Client: My target is thioredoxin from Gammaproteobacteria, a small protein that reduces disulfides. The site is the surface around its catalytic cysteines, and the binder is a nanobody.

Target: MTNQVIKLNDQNFESLNKKDAKLVVRLWAEWCAPCQMMSPIYEQVADNLADENIIMGELNIDDFPSVAAKLAVRSIPTVVVFKNGKEINRSVGMMPAPELQALILKD

Starting nanobody: EVQLVESGGGLVQPGRSLTLSCAASGSLSSTKWAGWYRQAPGKQRELVAAIYEDSTRYADSVKGRFTISRDNAKNSIYLQMNSLRPEDTALYYCARGDSYSSADKYWGQGTQVTVSS

The predicted pose of the binder on its target:
Amino acid sequence: MTNQVIKLNDQNFESLNKKDAKLVVRLWAEWCAPCQMMSPIYEQVADNLADENIIMGELNIDDFPSVAAKLAVRSIPTVVVFKNGKEINRSVGMMPAPELQALILKD
Amino acid sequence: EVQLVESGGGLVQPGRSLTLSCAASGSLSSTKWAGWYRQAPGKQRELVAAIYEDSTRYADSVKGRFTISRDNAKNSIYLQMNSLRPEDTALYYCARGDSYSSADKYWGQGTQVTVSS
Repeated sequence: MTNQVIKLNDQNFESLNKKDAKLVVRLWAEWCAPCQMMSPIYEQVADNLADENIIMGELNIDDFPSVAAKLAVRSIPTVVVFKNGKEINRSVGMMPAPELQALILKD
Repeated sequence: EVQLVESGGGLVQPGRSLTLSCAASGSLSSTKWAGWYRQAPGKQRELVAAIYEDSTRYADSVKGRFTISRDNAKNSIYLQMNSLRPEDTALYYCARGDSYSSADKYWGQGTQVTVSS
């Protein structure tokens, strides 16, 4: 079964970040070509990690700029990993699936 | 600041070719990524082709038919469109960035490509 990437907003970001799971947030925008090139990579990693206790989400920074500002995101694509409501990892730029998967699984 | 202007669109018959140009107002030597997008009436804008560093990527619907390139000496980004089909009819836009974040986030007027017999 394909793991769905959750579309985040200012409300569900907060509630999902309180769950007993890692929350992964990819920040993107329509005008960002490398963000769009990364989308199939991100979906592949979500499928690969479907059996893990990990929530894979994405947030459009033009639709929800307050969340992007709260996370101090200045460049996109950016991936931020949360555990227990606390940011534990962050990476800026497009990356291949193995590198992205390693970022997410790292503690 | 680099400004981009699209050109080269037109009305063509199916199976023909067009080359779209994206002229920059300044040097493209600092460009990290560039992309061509299209928007058909009533549809969402979609990425058609992109260059990121040394890599290229194409939408599945255009693979083997379209080629993105850039020429820093001419301050231009190109989209070579071969074997055009009616479903390629759209307004075509280009965009670029000189870092992971885009310097330009608005869409220009684009260049219209119409493929019809």

Consultant: Structures and binding effects alike are computed here, not measured. Numbering runs sequentially along each chain, without an antibody scheme.

Client: What does Trp33Tyr do in the nanobody's CDR1?

Consultant: The starting design has no reliable placement on the target, so its contacts, including those of Trp33, are unknown. This mutant is predicted to bind worse. Its placement is also uncertain, leaving the loss unexplained.

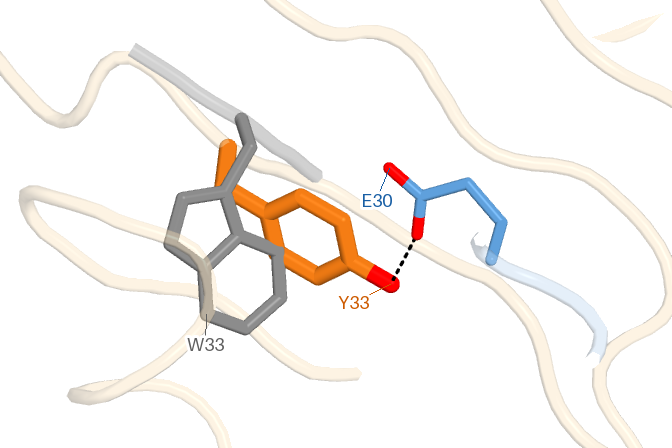
Trp33Tyr near target Glu30, with the old side chain gray, the new one orange and target residues blue. The close-ups each come from a single predicted structure, whose polar contacts are dashed; the discussion ignores those that don't recur across predictions.

Client: And Lys105Leu, in CDR3?

Consultant: Replacing this lysine, whose partners are unknown, is expected to reduce affinity. The edit removes a positive charge, but no dependable contacts show whether that matters.

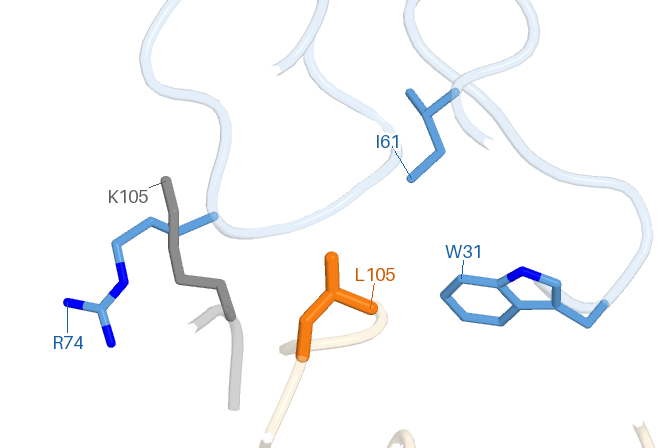
Lys105Leu with target Trp31, Ile61 and Arg74.

Client: What about Trp33Leu?

Consultant: Trading the indole for a smaller aliphatic group is predicted to diminish binding. The pose stays unresolved, though both this and tyrosine may simply offer too little surface.

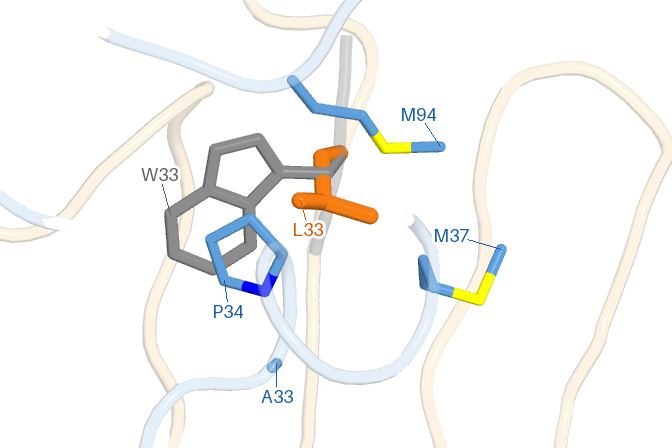
Trp33Leu with target Ala33, Pro34, Met37 and Met94.

Client: How does Trp33Phe compare with the start?

Consultant: It is predicted to bind worse, again without a trustworthy pose. I infer that an aromatic ring alone is insufficient, and that tryptophan's size or shape matters.

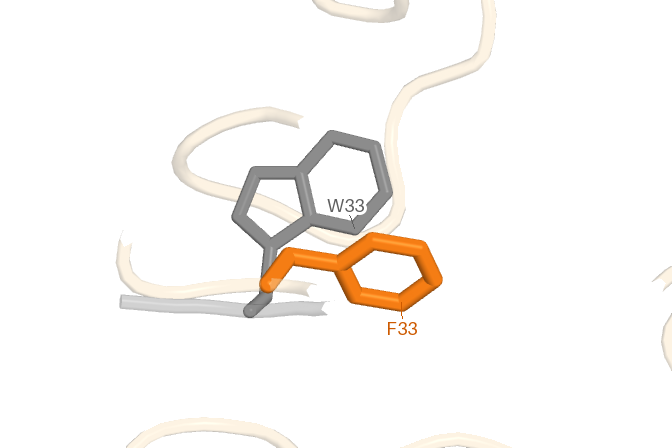
Trp33Phe, with no target residue close enough to draw.

Client: What happens with Ser101Trp in CDR3?

Consultant: The serine has no established partners, and predicted binding stays about the same. The much larger side chain brings no settled pose, so serine stays.

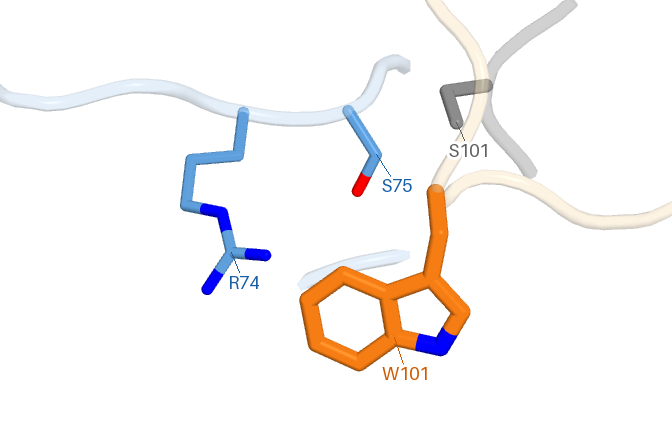
Ser101Trp with target Arg74 and Ser75.

Client: And next door, Tyr100Phe?

Consultant: What the tyrosine touches at this stage is unclear. Expected affinity is essentially unchanged, and the edit is not kept. Phenylalanine rests against target Gly93, and the hydroxyl seems dispensable.

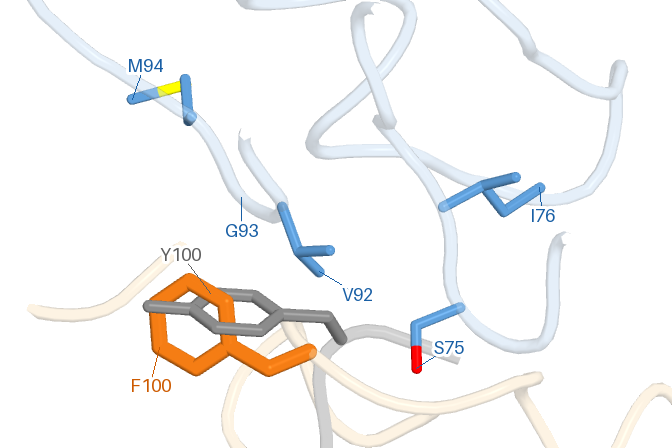
Tyr100Phe with target Ser75, Ile76, Val92, Gly93 and Met94.

Client: What does Ala50Val do in CDR2?

Consultant: The alanine's neighbours on the target are undetermined, and the mutant is predicted to bind about as well as the start. A little extra bulk appears tolerated, although the pose remains doubtful.

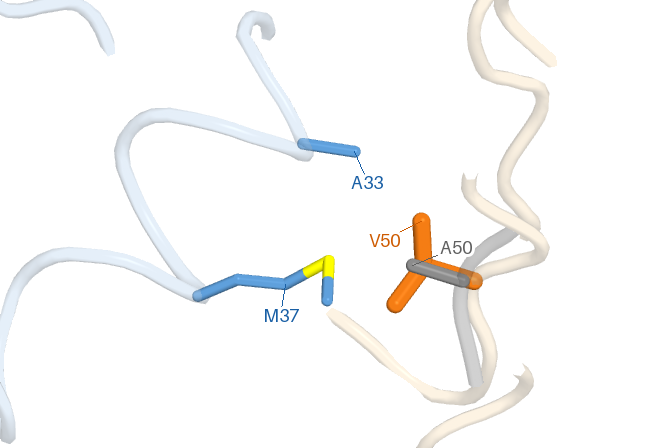
Ala50Val with target Ala33 and Met37.

Client: How about Tyr52Arg, in the same loop?

Consultant: This tyrosine also lacks assignable contacts. Arginine is expected to reduce affinity. A charge may be unwelcome here, but there is no firm geometry to confirm it.

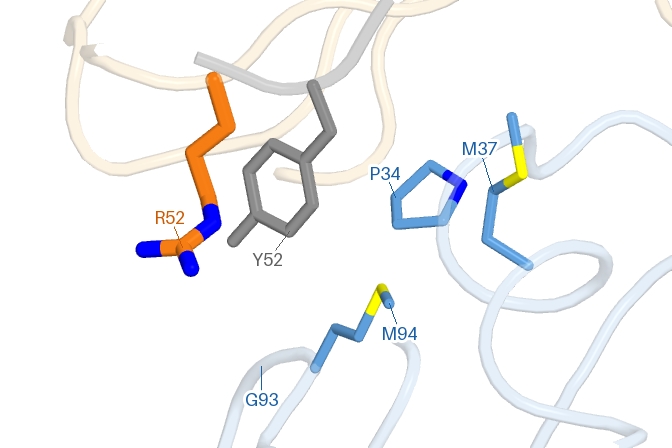
Tyr52Arg with target Pro34, Met37, Gly93 and Met94.

Client: And Tyr100Lys?

Consultant: Exchanging the ring for a flexible, charged chain leaves predicted binding about level. The nanobody still has no clear placement, and in that state it does not seem to depend on this ring.

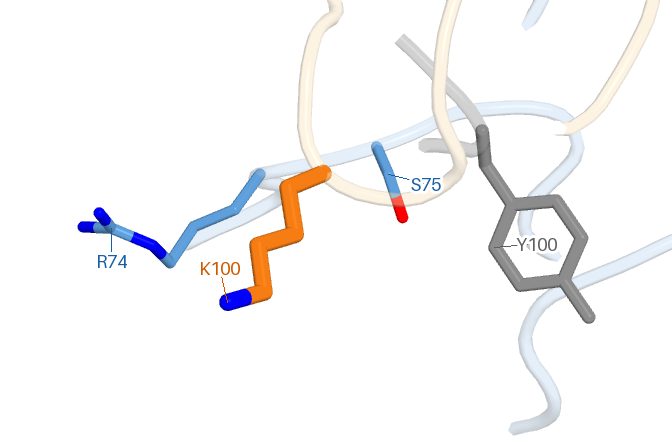
Tyr100Lys with target Arg74 and Ser75.

Client: What comes of Lys105Asn?

Consultant: It is predicted to diminish binding, with no reliable contacts to interpret. Since polar and hydrophobic replacements both lose ground, lysine's charge or reach may be useful.

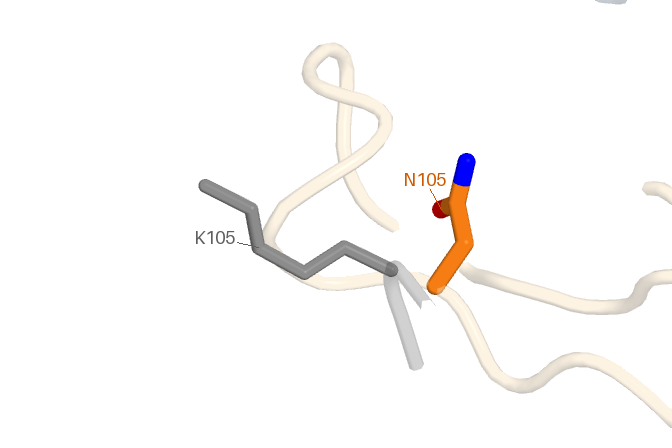
Lys105Asn, with no target residue near enough to show.

Client: What about Tyr100Val?

Consultant: Expected affinity hardly moves, and the pose is still uncertain. Aromatic, charged and branched replacements all appear tolerated here, and none is carried forward.

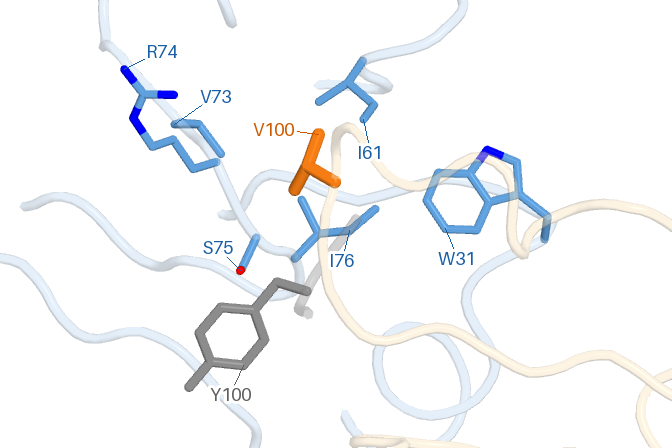
Tyr100Val with target Trp31, Ile61, Val73, Arg74, Ser75 and Ile76.

Client: And Ala50Arg?

Consultant: This mutant is predicted to bind worse, so the start remains the best design so far. Without a credible pose, I can only suggest that a position accepting valine cannot accommodate something long and charged.

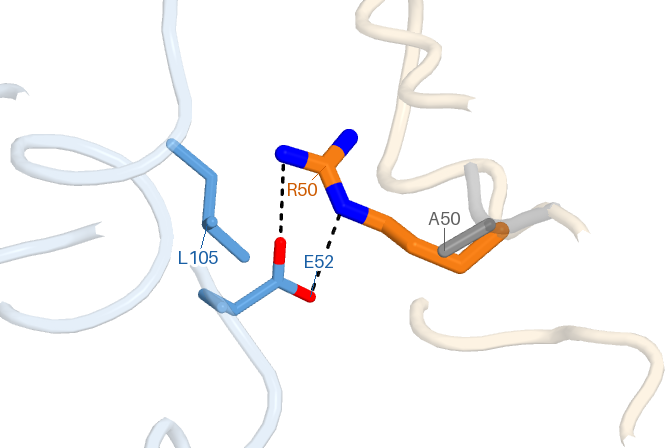
Ala50Arg with the target's Glu52 and Leu105.

Client: How does Tyr52Leu fare?

Consultant: Replacing the unplaced tyrosine with leucine is predicted to boost binding, making this the best design so far. Leu52 lies against target Met37 and Met94. A compact hydrophobic side chain probably suits these methionines better than the larger, more polar tyrosine or a charged arginine.

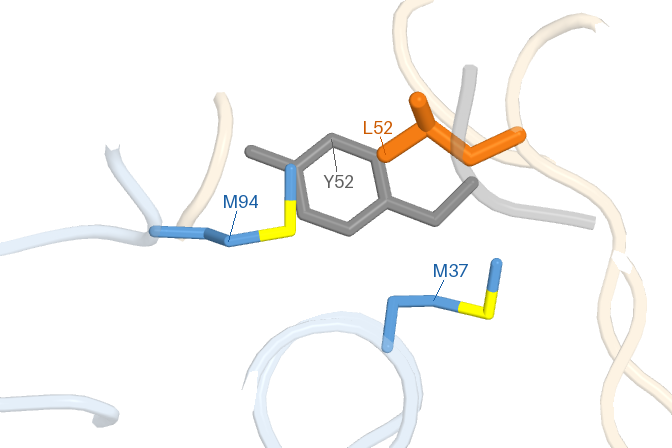
Tyr52Leu with target Met37 and Met94.

Client: With Leu52 in place, what does Arg57Tyr do?

Consultant: Arg57, in CDR2, hydrogen bonds to the backbone of target Gln36 and touches Gln36, Met37 and Pro40. The edit is expected to enhance affinity greatly, and it is kept. Tyr57 simply leans on Gln36, so the contacts do not explain the gain. Possibly a rigid, neutral ring costs less to settle at the interface than a flexible, well-hydrated arginine.

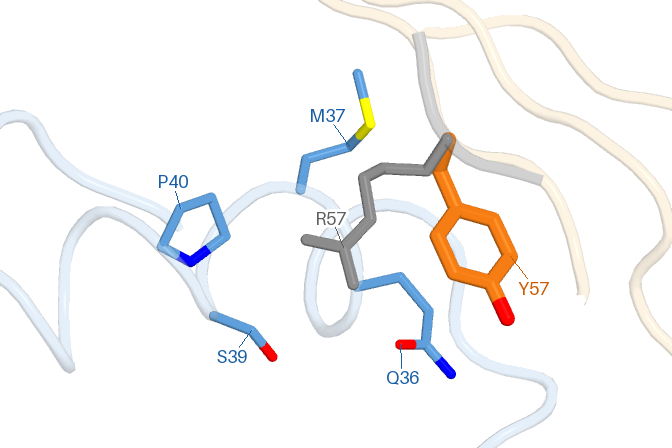
Arg57Tyr with target Gln36, Met37, Ser39 and Pro40.

Client: What if Ser101Thr is added to those two edits?

Consultant: Ser101 only grazes target Pro34, Ser75, Ile76, Pro77, Val92 and Gly93. Predicted binding is about equal to that of the best design so far, so serine stays. Threonine brushes the same residues, while binder Ser102 trades packing against target Ile76 for Cys32. The extra methyl apparently shifts contacts without a net benefit.

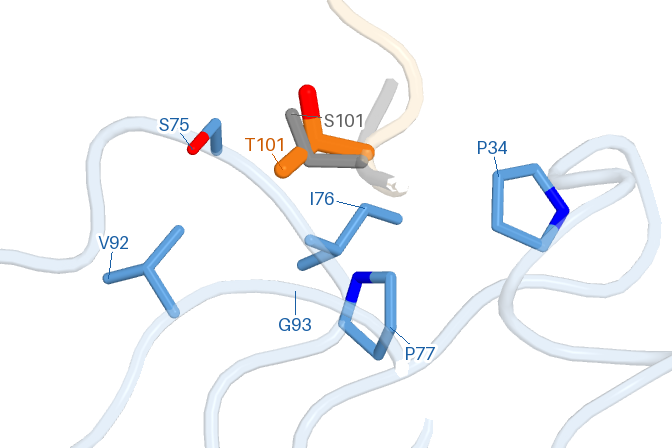
Ser101Thr with target Pro34, Ser75, Ile76, Pro77, Val92 and Gly93.

Client: And Ser55Tyr, in CDR2?

Consultant: Ser55 scarcely reaches target Met37. The mutant is predicted to bind better than the best design so far, and the edit is retained. Tyr55 spreads across target Met37, Ile41 and Met94. Binder Ala50 also gains contact with Met37, while Leu52 loses Met94. The ring likely covers a hydrophobic patch that serine leaves exposed.

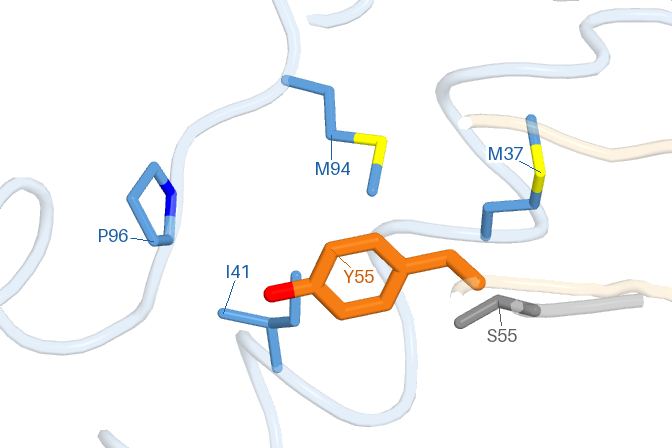
Ser55Tyr with target Met37, Ile41, Met94 and Pro96.

Client: Which design is best overall?

Consultant: Tyr52Leu/Ser55Tyr/Arg57Tyr, with all its edits in CDR2. It is predicted to bind far better than the start, and its interface is modelled with confidence.

Final nanobody: EVQLVESGGGLVQPGRSLTLSCAASGSLSSTKWAGWYRQAPGKQRELVAAILEDYTYYADSVKGRFTISRDNAKNSIYLQMNSLRPEDTALYYCARGDSYSSADKYWGQGTQVTVSS

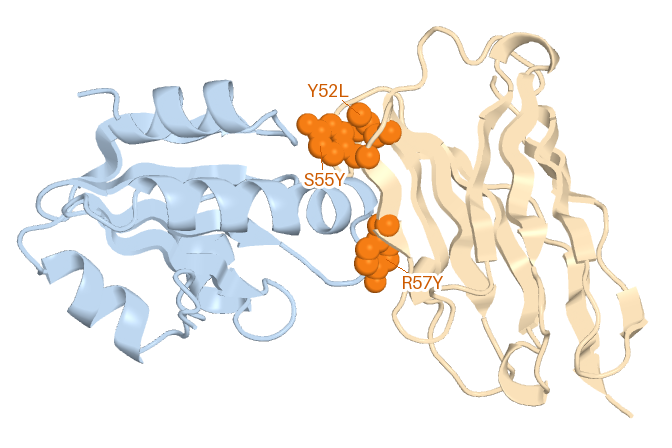
The final complex, with the target pale blue, the binder pale orange and the side chains that differ from the start as orange spheres.

Client: So what does this target want from a binder?

Consultant: The predictions favor uncharged packing by CDR2 around target Met37, Ile41 and Met94. That means a small residue at binder position 50, leucine at 52 and a broad ring such as tyrosine at 55. Tyrosine at 57, against target Gln36, gives the largest predicted gain.

Unedited residues supply the rest of the modelled interface. Binder Trp33 covers target Ala33 and Pro34. In the framework, Leu47 meets target Ala33 and Gln36, and Tyr37 hydrogen bonds to the backbone of target Trp31. In CDR3, Tyr100 sits against target Gly93 and Met94, and Ser102 against target Trp31 and Ile76. These two also form backbone-to-backbone hydrogen bonds with Met94 and Ile76, respectively. That may explain the tolerance at position 100, though its variants all come from the poorly placed starting design.

The predictions argue against arginine at binder positions 50, 52 and 57, against shrinking Trp33, and against exchanging Lys105 for leucine or asparagine. Except at 57, those cautions rest on uncertain poses. Enlarging Ser101 offers no predicted benefit.